The site on this lysophospholipase L1-like esterase from Thermosipho poses a mixed chemical problem. A strand offers backbone hydrogen bonds, while the nearby helices and loops present hydrophobic side chains among charged ones. The binder meets this surface with a strand and two helices, in 64 residues. All structures and binding effects described here come from computational prediction, not from experiments.

Target sequence: MVDKNVLVINIPCIGEDLNNELNKKVDEYNKIIHKLCKDYSFKLVDFNFWKKSQLKTNTNKYFIPKKPFKMVLDFIFVRSPKISNIVSKKRNLVPTIDGVHLNDHSARKLAELIKEKISSK

Starting binder: QSKHIRIIVVVLNPEAEEKFKPDTERVREYLLESEYPEEIEIIFAYGLAYDLILEALEEEEENN

Predicted starting complex, target first:
């Protein structure tokens, strides 16, 4: 029996550099997620695909993988929608503020994608 | 007929879960702004995606 109110969001690519080697593992996991959703008829929001579509052919190598002081800044930026969009622009990033955390534009888009999937059929 | 939505957010590890929680809370707020589900459950799944997705679904499979 398929539960039509179950929705799976796959793993968005890490960073905003399309050539980032970390994304090979992400791509492998997303293949598994896609197969499971197909096999069990779960609805899939392919957020990875959307995030990649926001990235141009050029790559931004800005990525904050380190923990110490940047975790405090991320805490602040995520709380303020307007600031998050400004931070993305200043860092020459598009969907994120640091390669991982969503700016407000992207969070709203993800909500739209979810709404579209559960509203159809 | 109430609309429940169970959203399974797949992440690579617990550190990613912590990083994505604020993002998922913003998304929940935006979903609730619409005429849309009365109840939203967000479940994080990580590790091997297959096992985690099944585990999350089994836990939800009716405690009745």
């Amino acid at each position: 029996m398929v539960d039509k109110n179950v929705l799976v969001i796959n793993i968005p690519c890490i960073g905003e550099d399309l050539n980032n080697e970390l994304n090979k593992k992400v791509d492998e996991y997303n293949k598994i997620i896609h197969k499971l959703c197909k096999d069990y008829s779960f609805k899939l929001v392919d957020f990875n695909f959307w995030k990649k579509s926001q990235l141009k052919t050029n790559t931004n190598k800005y990525f904050i993988p380190k923990k110490p002081f940047k975790m405090v800044l991320d805490f602040i930026f995520v709380r303020s929608p307007k600031i998050s969009n400004i931070v993305s622009k200043k860092r020459n990033l598009v969907p994120t503020i640091d390669g991982v955390h969503l700016n407000d534009h992207s969070a709203r888009k993800l909500a739209e994608l979810i709404k579209e999937k559960i509203s159809s059929k | 007929q109430s609309k429940h939505i169970r959203i399974i957010v797949v992440v690579l590890n617990p550190e990613a879960e912590e990083k994505f929680k604020p993002d998922t809370e913003r998304v929940r707020e935006y979903l609730l702004e619409s005429e849309y589900p009365e109840e939203i459950e967000i479940i994080f799944a990580y590790g091997l995606a297959y096992d985690l997705i099944l585990e999350a679904l089994e836990e939800e499979e009716e405690n009745n």

Each design makes substitutions in the current lead, the best binder so far.

## Design 1

Problem: Binder Ile5 touches target Ile118, and binder Lys19, Arg26 and Val27 line the target patch around His101 and Ala107. What do I5F, K19L, R26Y and V27L do together?

Solution: Computed binding goes down sharply, and the binder cannot be placed reliably. Added bulk or lost polar contacts may contribute, but no single substitution can be blamed.

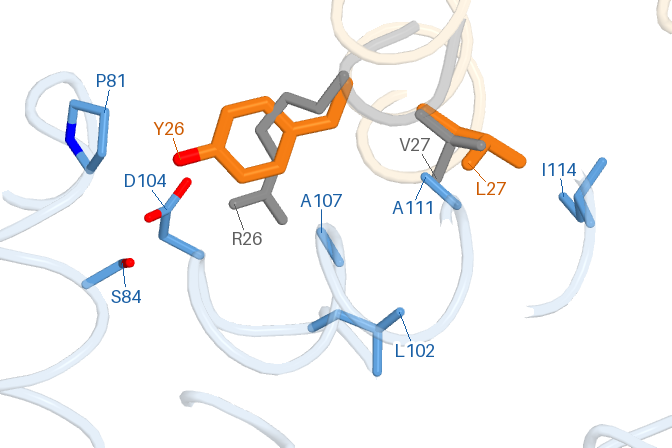
R26Y and V27L near target Leu102, Ala107 and Ala111, with old side chains gray, new ones orange and target residues blue. Each close-up shows one of several predicted models, with close polar atoms joined by dashes; a bond that most other predictions lack is treated as absent in the text.

## Design 2

Problem: Binder Leu31, in the first helix, rests against target Ala111, Ile114 and Lys115. How does L31F fare?

Solution: Predicted affinity falls steeply, leaving no dependable binding position. The ring is probably too large or rigid for this space.

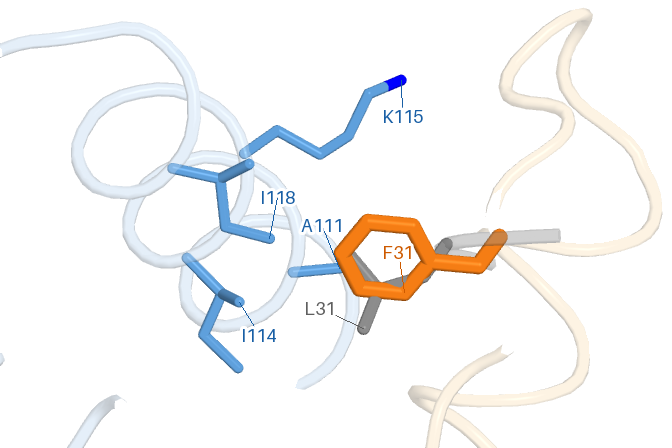
L31F beside target Ala111, Ile114, Lys115 and Ile118.

## Design 3

Problem: Binder loop residue Ala49 grazes target Ile33 and Leu36. What follows from A49S?

Solution: Predicted binding is essentially unchanged. The serine holds no steady contact, while binder Tyr36 gains hydrogen bonds to target Lys115 and Ser119. Position 49 seems peripheral.

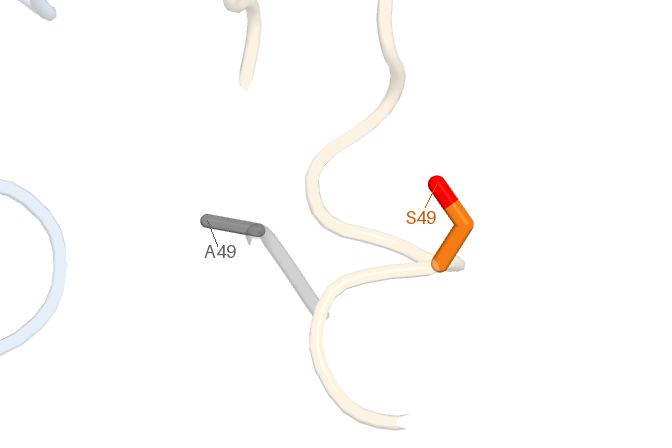
A49S, with the old binder overlaid on the new pose.

## Design 4

Problem: Binder Ile7 and Leu31 both contact target Ile114, binder Phe20 meets target Val100, and binder Tyr30 hydrogen-bonds to target Asp104. What happens with I7E, F20Y, Y30A and L31K?

Solution: The modelled interaction gets much weaker, and its geometry becomes uncertain. Putting charges against hydrophobic surface and removing the Tyr30 ring are plausible causes, though they cannot be separated.

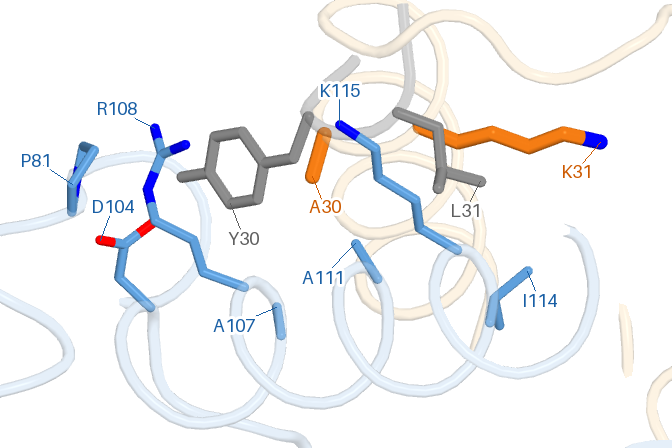
Y30A and L31K near target Asp104, Arg108, Ile114 and Lys115.

## Design 5

Problem: Binder Ala49 only just reaches target Ile33 and Leu36. Does the longer side chain of A49L matter?

Solution: Computed binding stays about level. The leucine now contacts target Leu36, but apparently adds little from this position.

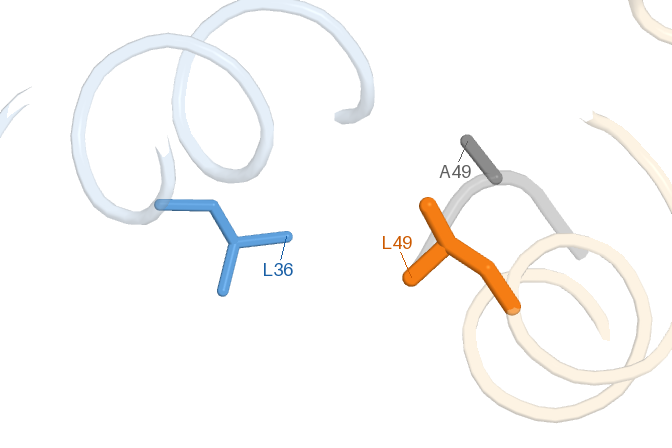
A49L beside target Leu36, with the old binder overlaid on the new pose.

## Design 6

Problem: Binder Pro22, in the first helix, brushes target Val78. What does P22S do?

Solution: This design is predicted to bind more weakly and has no reliable placement. So light a contact does not explain the loss; proline may help shape the binder.

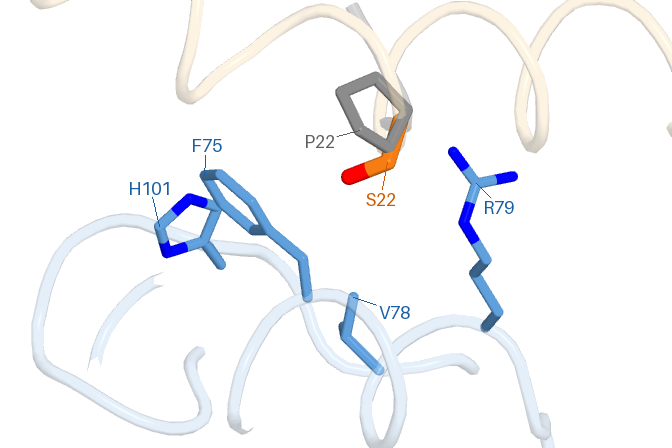
P22S near target Phe75, Val78, Arg79 and His101.

## Design 7

Problem: Binder loop residue Gly47 makes faint contact with target Tyr29. What is the effect of G47A?

Solution: Predicted affinity rises, and this design replaces the starting binder as the current lead. Binder Ala47 and Asp51 both settle against target Tyr29, although binder Leu54 and Leu57 lose contacts. The added methyl probably covers part of the ring and may stiffen the loop.

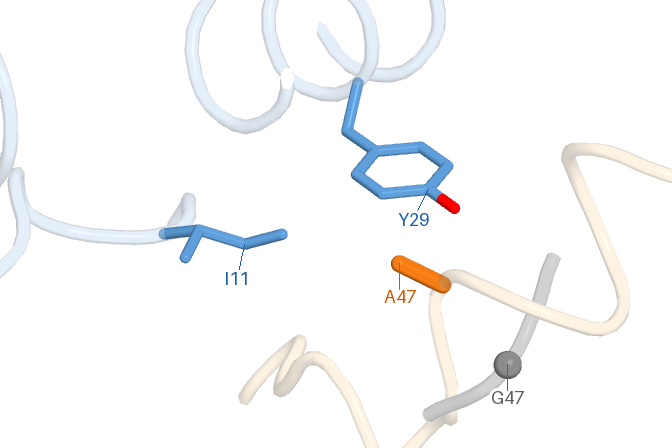
G47A beside target Ile11 and Tyr29.

## Design 8

Problem: Binder Asp51, in the second helix, touches target Tyr29 and forms a salt bridge with target Lys25. How does D51S compare?

Solution: Predicted binding hardly changes. Serine keeps the ring contact without the salt bridge, suggesting that this charge pair contributes little.

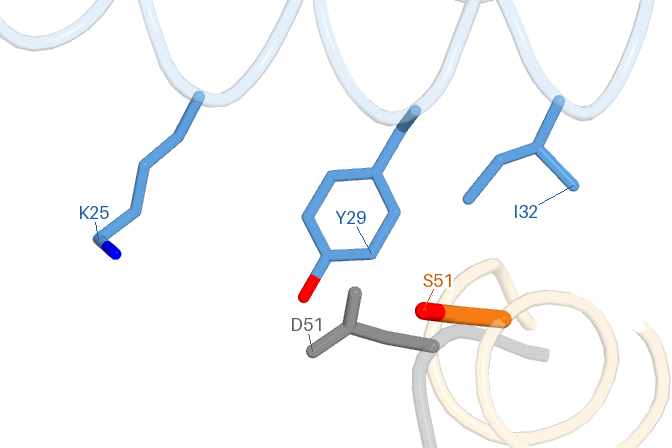
D51S near target Lys25, Tyr29 and Ile32.

## Design 9

Problem: Binder Glu61, late in the second helix, has no consistent target partner. What does E61A change?

Solution: The modelled interaction stays about as strong. Alanine finds no partner either, which likely explains the result.

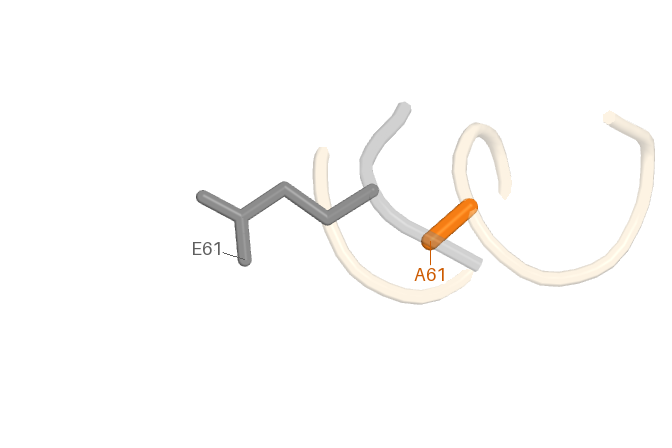
E61A, with the old binder overlaid on the new pose.

## Design 10

Problem: Binder loop residue Tyr36 leans on target Ile118, while binder Leu48, Leu57 and Glu61 lack steady contacts. What comes of Y36E, L48D, L57F and E61A?

Solution: Computed binding goes up, and all four substitutions enter the current lead. Binder Phe57 nestles among target Val8, Leu36, Cys37, Tyr40 and Phe42, and binder Ala61 meets target Tyr40. The new acidic residues only skim the target. An aromatic ring plausibly suits this hydrophobic patch, but the gain belongs to the combination.

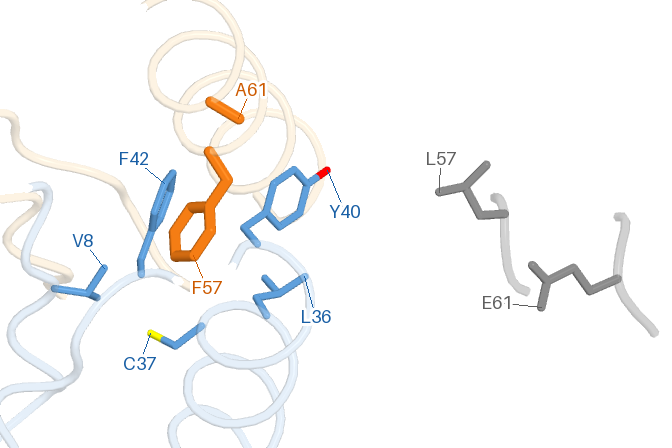
L57F and E61A near target Leu36, Tyr40 and Phe42, with the old binder overlaid on the new pose.

## Design 11

Problem: Binder Arg6 pairs its backbone with target Asn5 and Leu7, close to the like charge of target Lys4. What does R6K do?

Solution: Predicted affinity holds roughly steady. Lysine keeps the backbone hydrogen bonds, which probably matter more than the side chain.

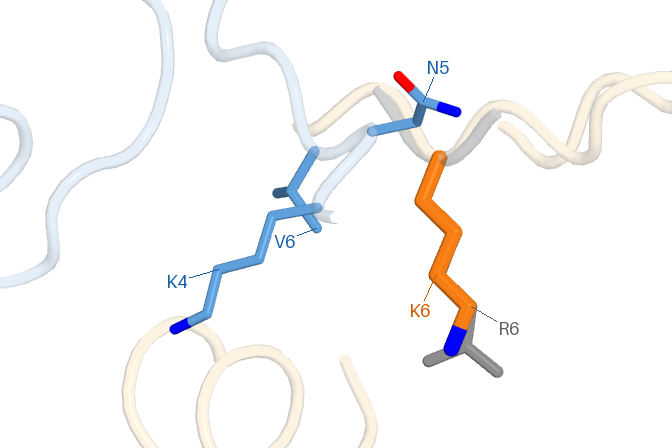
R6K beside target Lys4, Asn5 and Val6.

## Design 12

Problem: Binder strand residue Val9 lightly touches target Ile9. How does V9H fare?

Solution: Predicted binding is reduced. Histidine makes fuller contact with target Ile9, while binder Phe20 shifts from target Leu102 to Val100. A polar ring may fit poorly where valine supported the strand.

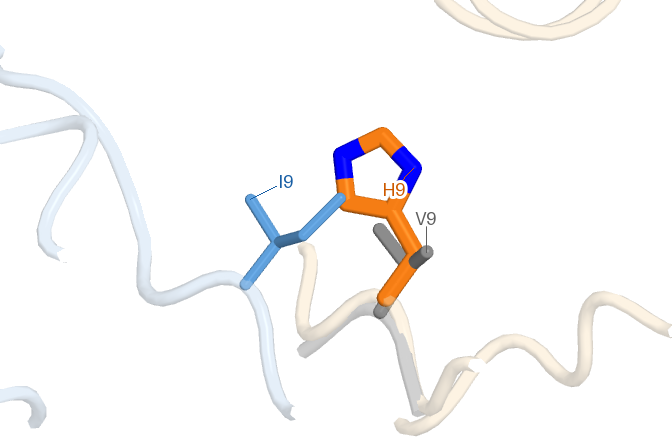
V9H beside target Ile9.

## Design 13

Problem: Binder Phe57 occupies the patch around target Leu36, Tyr40 and Phe42. What happens with F57E?

Solution: Computed binding is about the same, and the current lead keeps phenylalanine. Glutamate leaves the patch, while binder Asp51 gains a hydrogen bond to target Tyr29. Either such contacts compensate or the ring matters less than its snug fit suggests.

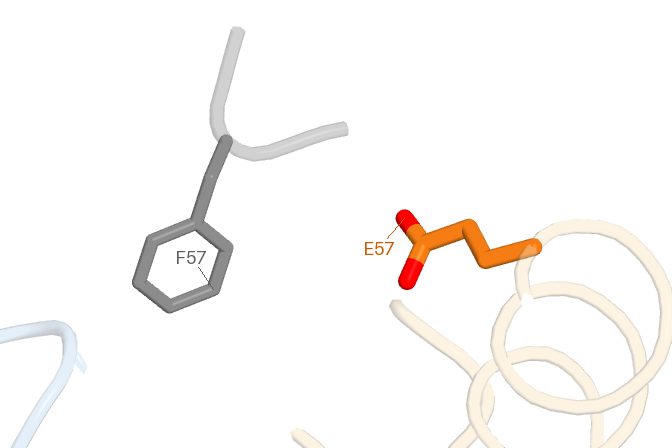
F57E, with the old binder overlaid on the new pose.

## Design 14

Problem: Binder Ile8 pairs with the target strand and contacts target Val6, Val8 and Phe42. Binder Val9 and Asp48 graze target Ile9 and Tyr29 respectively, and binder Leu54 meets target Leu36. What do I8R, V9A, D48L and L54E do?

Solution: Predicted affinity falls sharply. The binder sits differently, with its positions 8 and 9 disengaged and its Leu48 against target Ile33. The new charges and the smaller strand residue may jointly undermine the original fit.

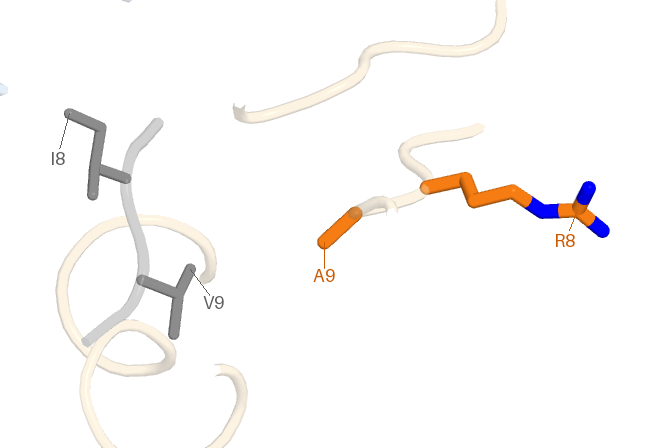
I8R and V9A, with the old binder overlaid on the new pose.

## Design 15

Problem: Binder Ile8 and Phe57 both contact target Val8 and Phe42. Binder Asp23 hydrogen-bonds to the backbone of target Leu102, and binder Tyr30 to target Asp104. What follows from I8V, D23W, Y30S and F57I?

Solution: The design is predicted to bind far more weakly. Strand pairing survives, but the binder shifts and both of those helix hydrogen bonds vanish. Binder Trp23 lodges against target Ile9, Leu102 and Leu110, binder Ser30 bonds to target Lys115, and binder Ile57 loses contact. A displaced first helix is one possible cause.

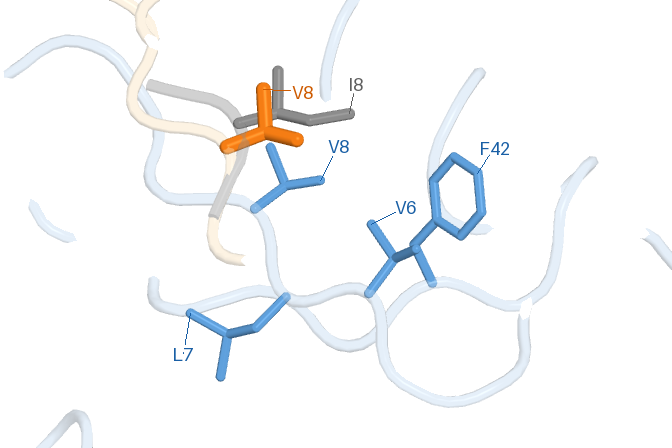
I8V near target Val6, Leu7, Val8 and Phe42.

## Design 16

Problem: Binder Ile53, in the second helix, scarcely reaches target Leu36. What does I53L do?

Solution: The modelled interaction gets stronger, making this the current lead. Binder Leu53 sits against target Leu36, and binder Asn64 gains contact with target Val6. Leucine branches farther from the backbone and favors helices, either of which may help.

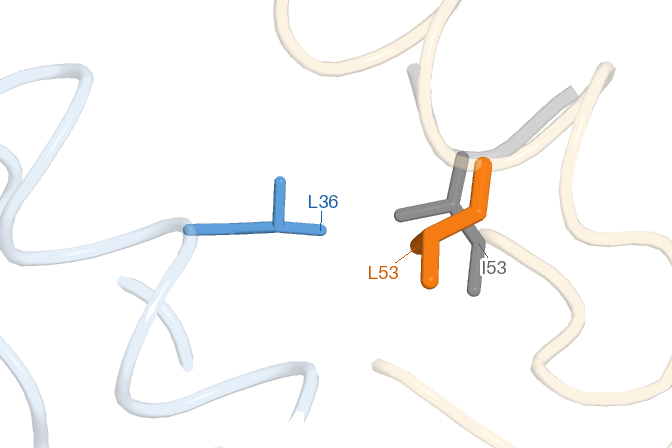
I53L beside target Leu36.

## Design 17

Problem: Binder Arg6 pairs with the target strand, and binder Leu12 covers target Ile11 and Tyr29. Binder Arg26 and Glu58 hydrogen-bond to target Val78 and Tyr40 respectively. How do R6L, L12A, R26K and E58L fare?

Solution: Computed binding goes down. Binder Leu6 and Lys26 preserve their hydrogen bonds, but Leu58 cannot, and Ala12 hardly reaches its partners. These losses may outweigh a new salt bridge from binder Glu33 to target Arg108.

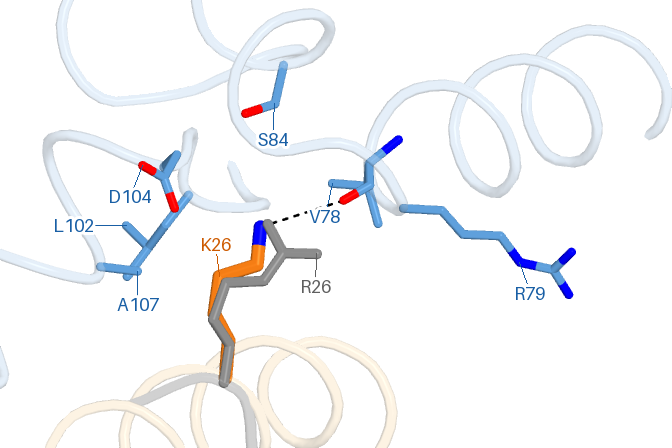
R26K near target Val78, Leu102 and Ala107.

## Design 18

Problem: Binder Val27 lies against target Ala107, Leu110 and Ala111. What is the effect of V27S?

Solution: Predicted binding is about unchanged. Serine still touches target Leu110 and Ala111 and hydrogen-bonds to the backbone of target Ala107, perhaps offsetting the lost hydrophobic surface.

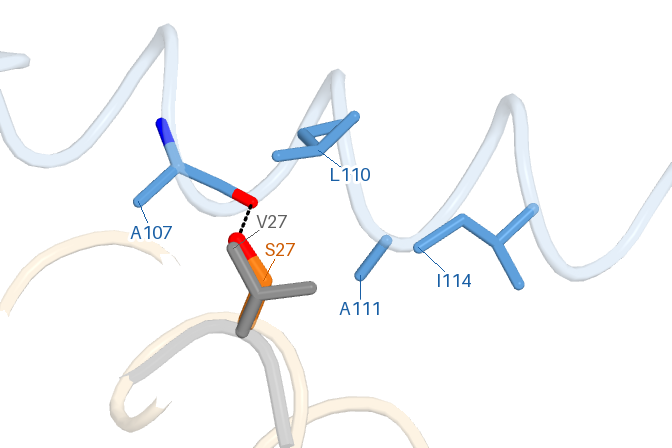
V27S beside target Ala107, Leu110 and Ala111.

## Design 19

Problem: Binder Ile8 and Asn64 both touch target Val6, binder Asp48 brushes target Tyr29, and binder Leu53 meets target Leu36. What happens with I8R, D48H, L53E and N64H?

Solution: Predicted affinity falls. Binder Arg8 keeps the strand pairing but loses target Val6 and Phe42. Binder Glu53 and His64 disengage, while His48 remains marginal. Charged side chains probably suit this hydrophobic surface poorly, though neither is tested alone.

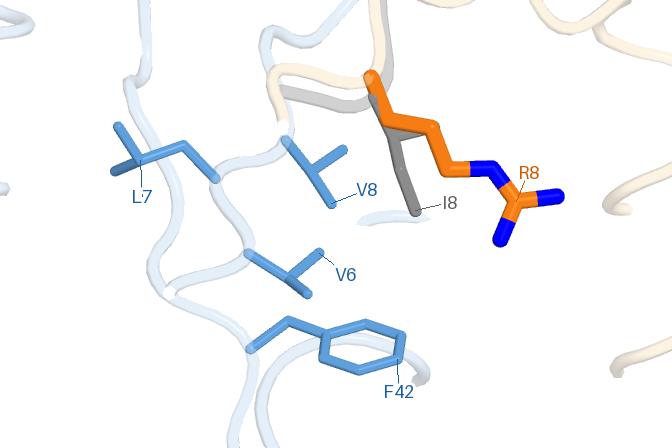
I8R near target Val6, Leu7, Val8 and Phe42.

## What the target wants

Design 16 is the best overall. It carries Y36E, G47A, L48D, I53L, L57F and E61A, and is predicted to bind far more tightly than the starting binder.

Final binder: QSKHIRIIVVVLNPEAEEKFKPDTERVREYLLESEEPEEIEIIFAYADAYDLLLEAFEEEAENN

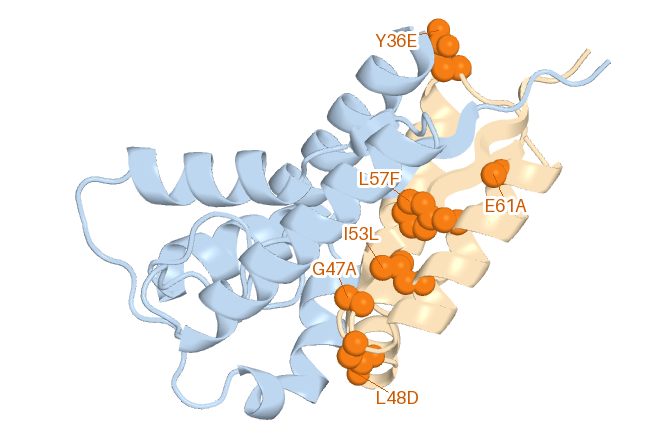
The final complex, with the target pale blue, the binder pale orange and the substituted side chains as orange spheres.

The predictions favor a binder strand whose positions 6, 8 and 10 pair with the backbone of target Asn5, Leu7 and Ile9. Binder position 6 accepts arginine or lysine, while the best design keeps aliphatic side chains at Ile5, Ile7, Ile8, Val9, Val10 and the nearby Leu12.

In the binder's first helix, they favor Leu31 against target Ala111 and Ile114, valine or serine at 27, and proline at 22. Binder Asp23, Arg26 and Tyr30 supply hydrogen bonds, although their individual worth is untested.

Across the strand, the clearest predicted gains come from small hydrophobic adjustments: binder Ala47 against target Tyr29, and binder Leu53 against target Leu36. Binder Phe57 and Ala61 cover target Tyr40 and Phe42, but the ring at 57 appears dispensable.

The predictions disfavor phenylalanine at binder position 31, histidine at 9 and serine at 22. Less certainly, because the evidence comes from combined substitutions, they also argue against charges at binder positions 7, 8, 31, 53 and 54.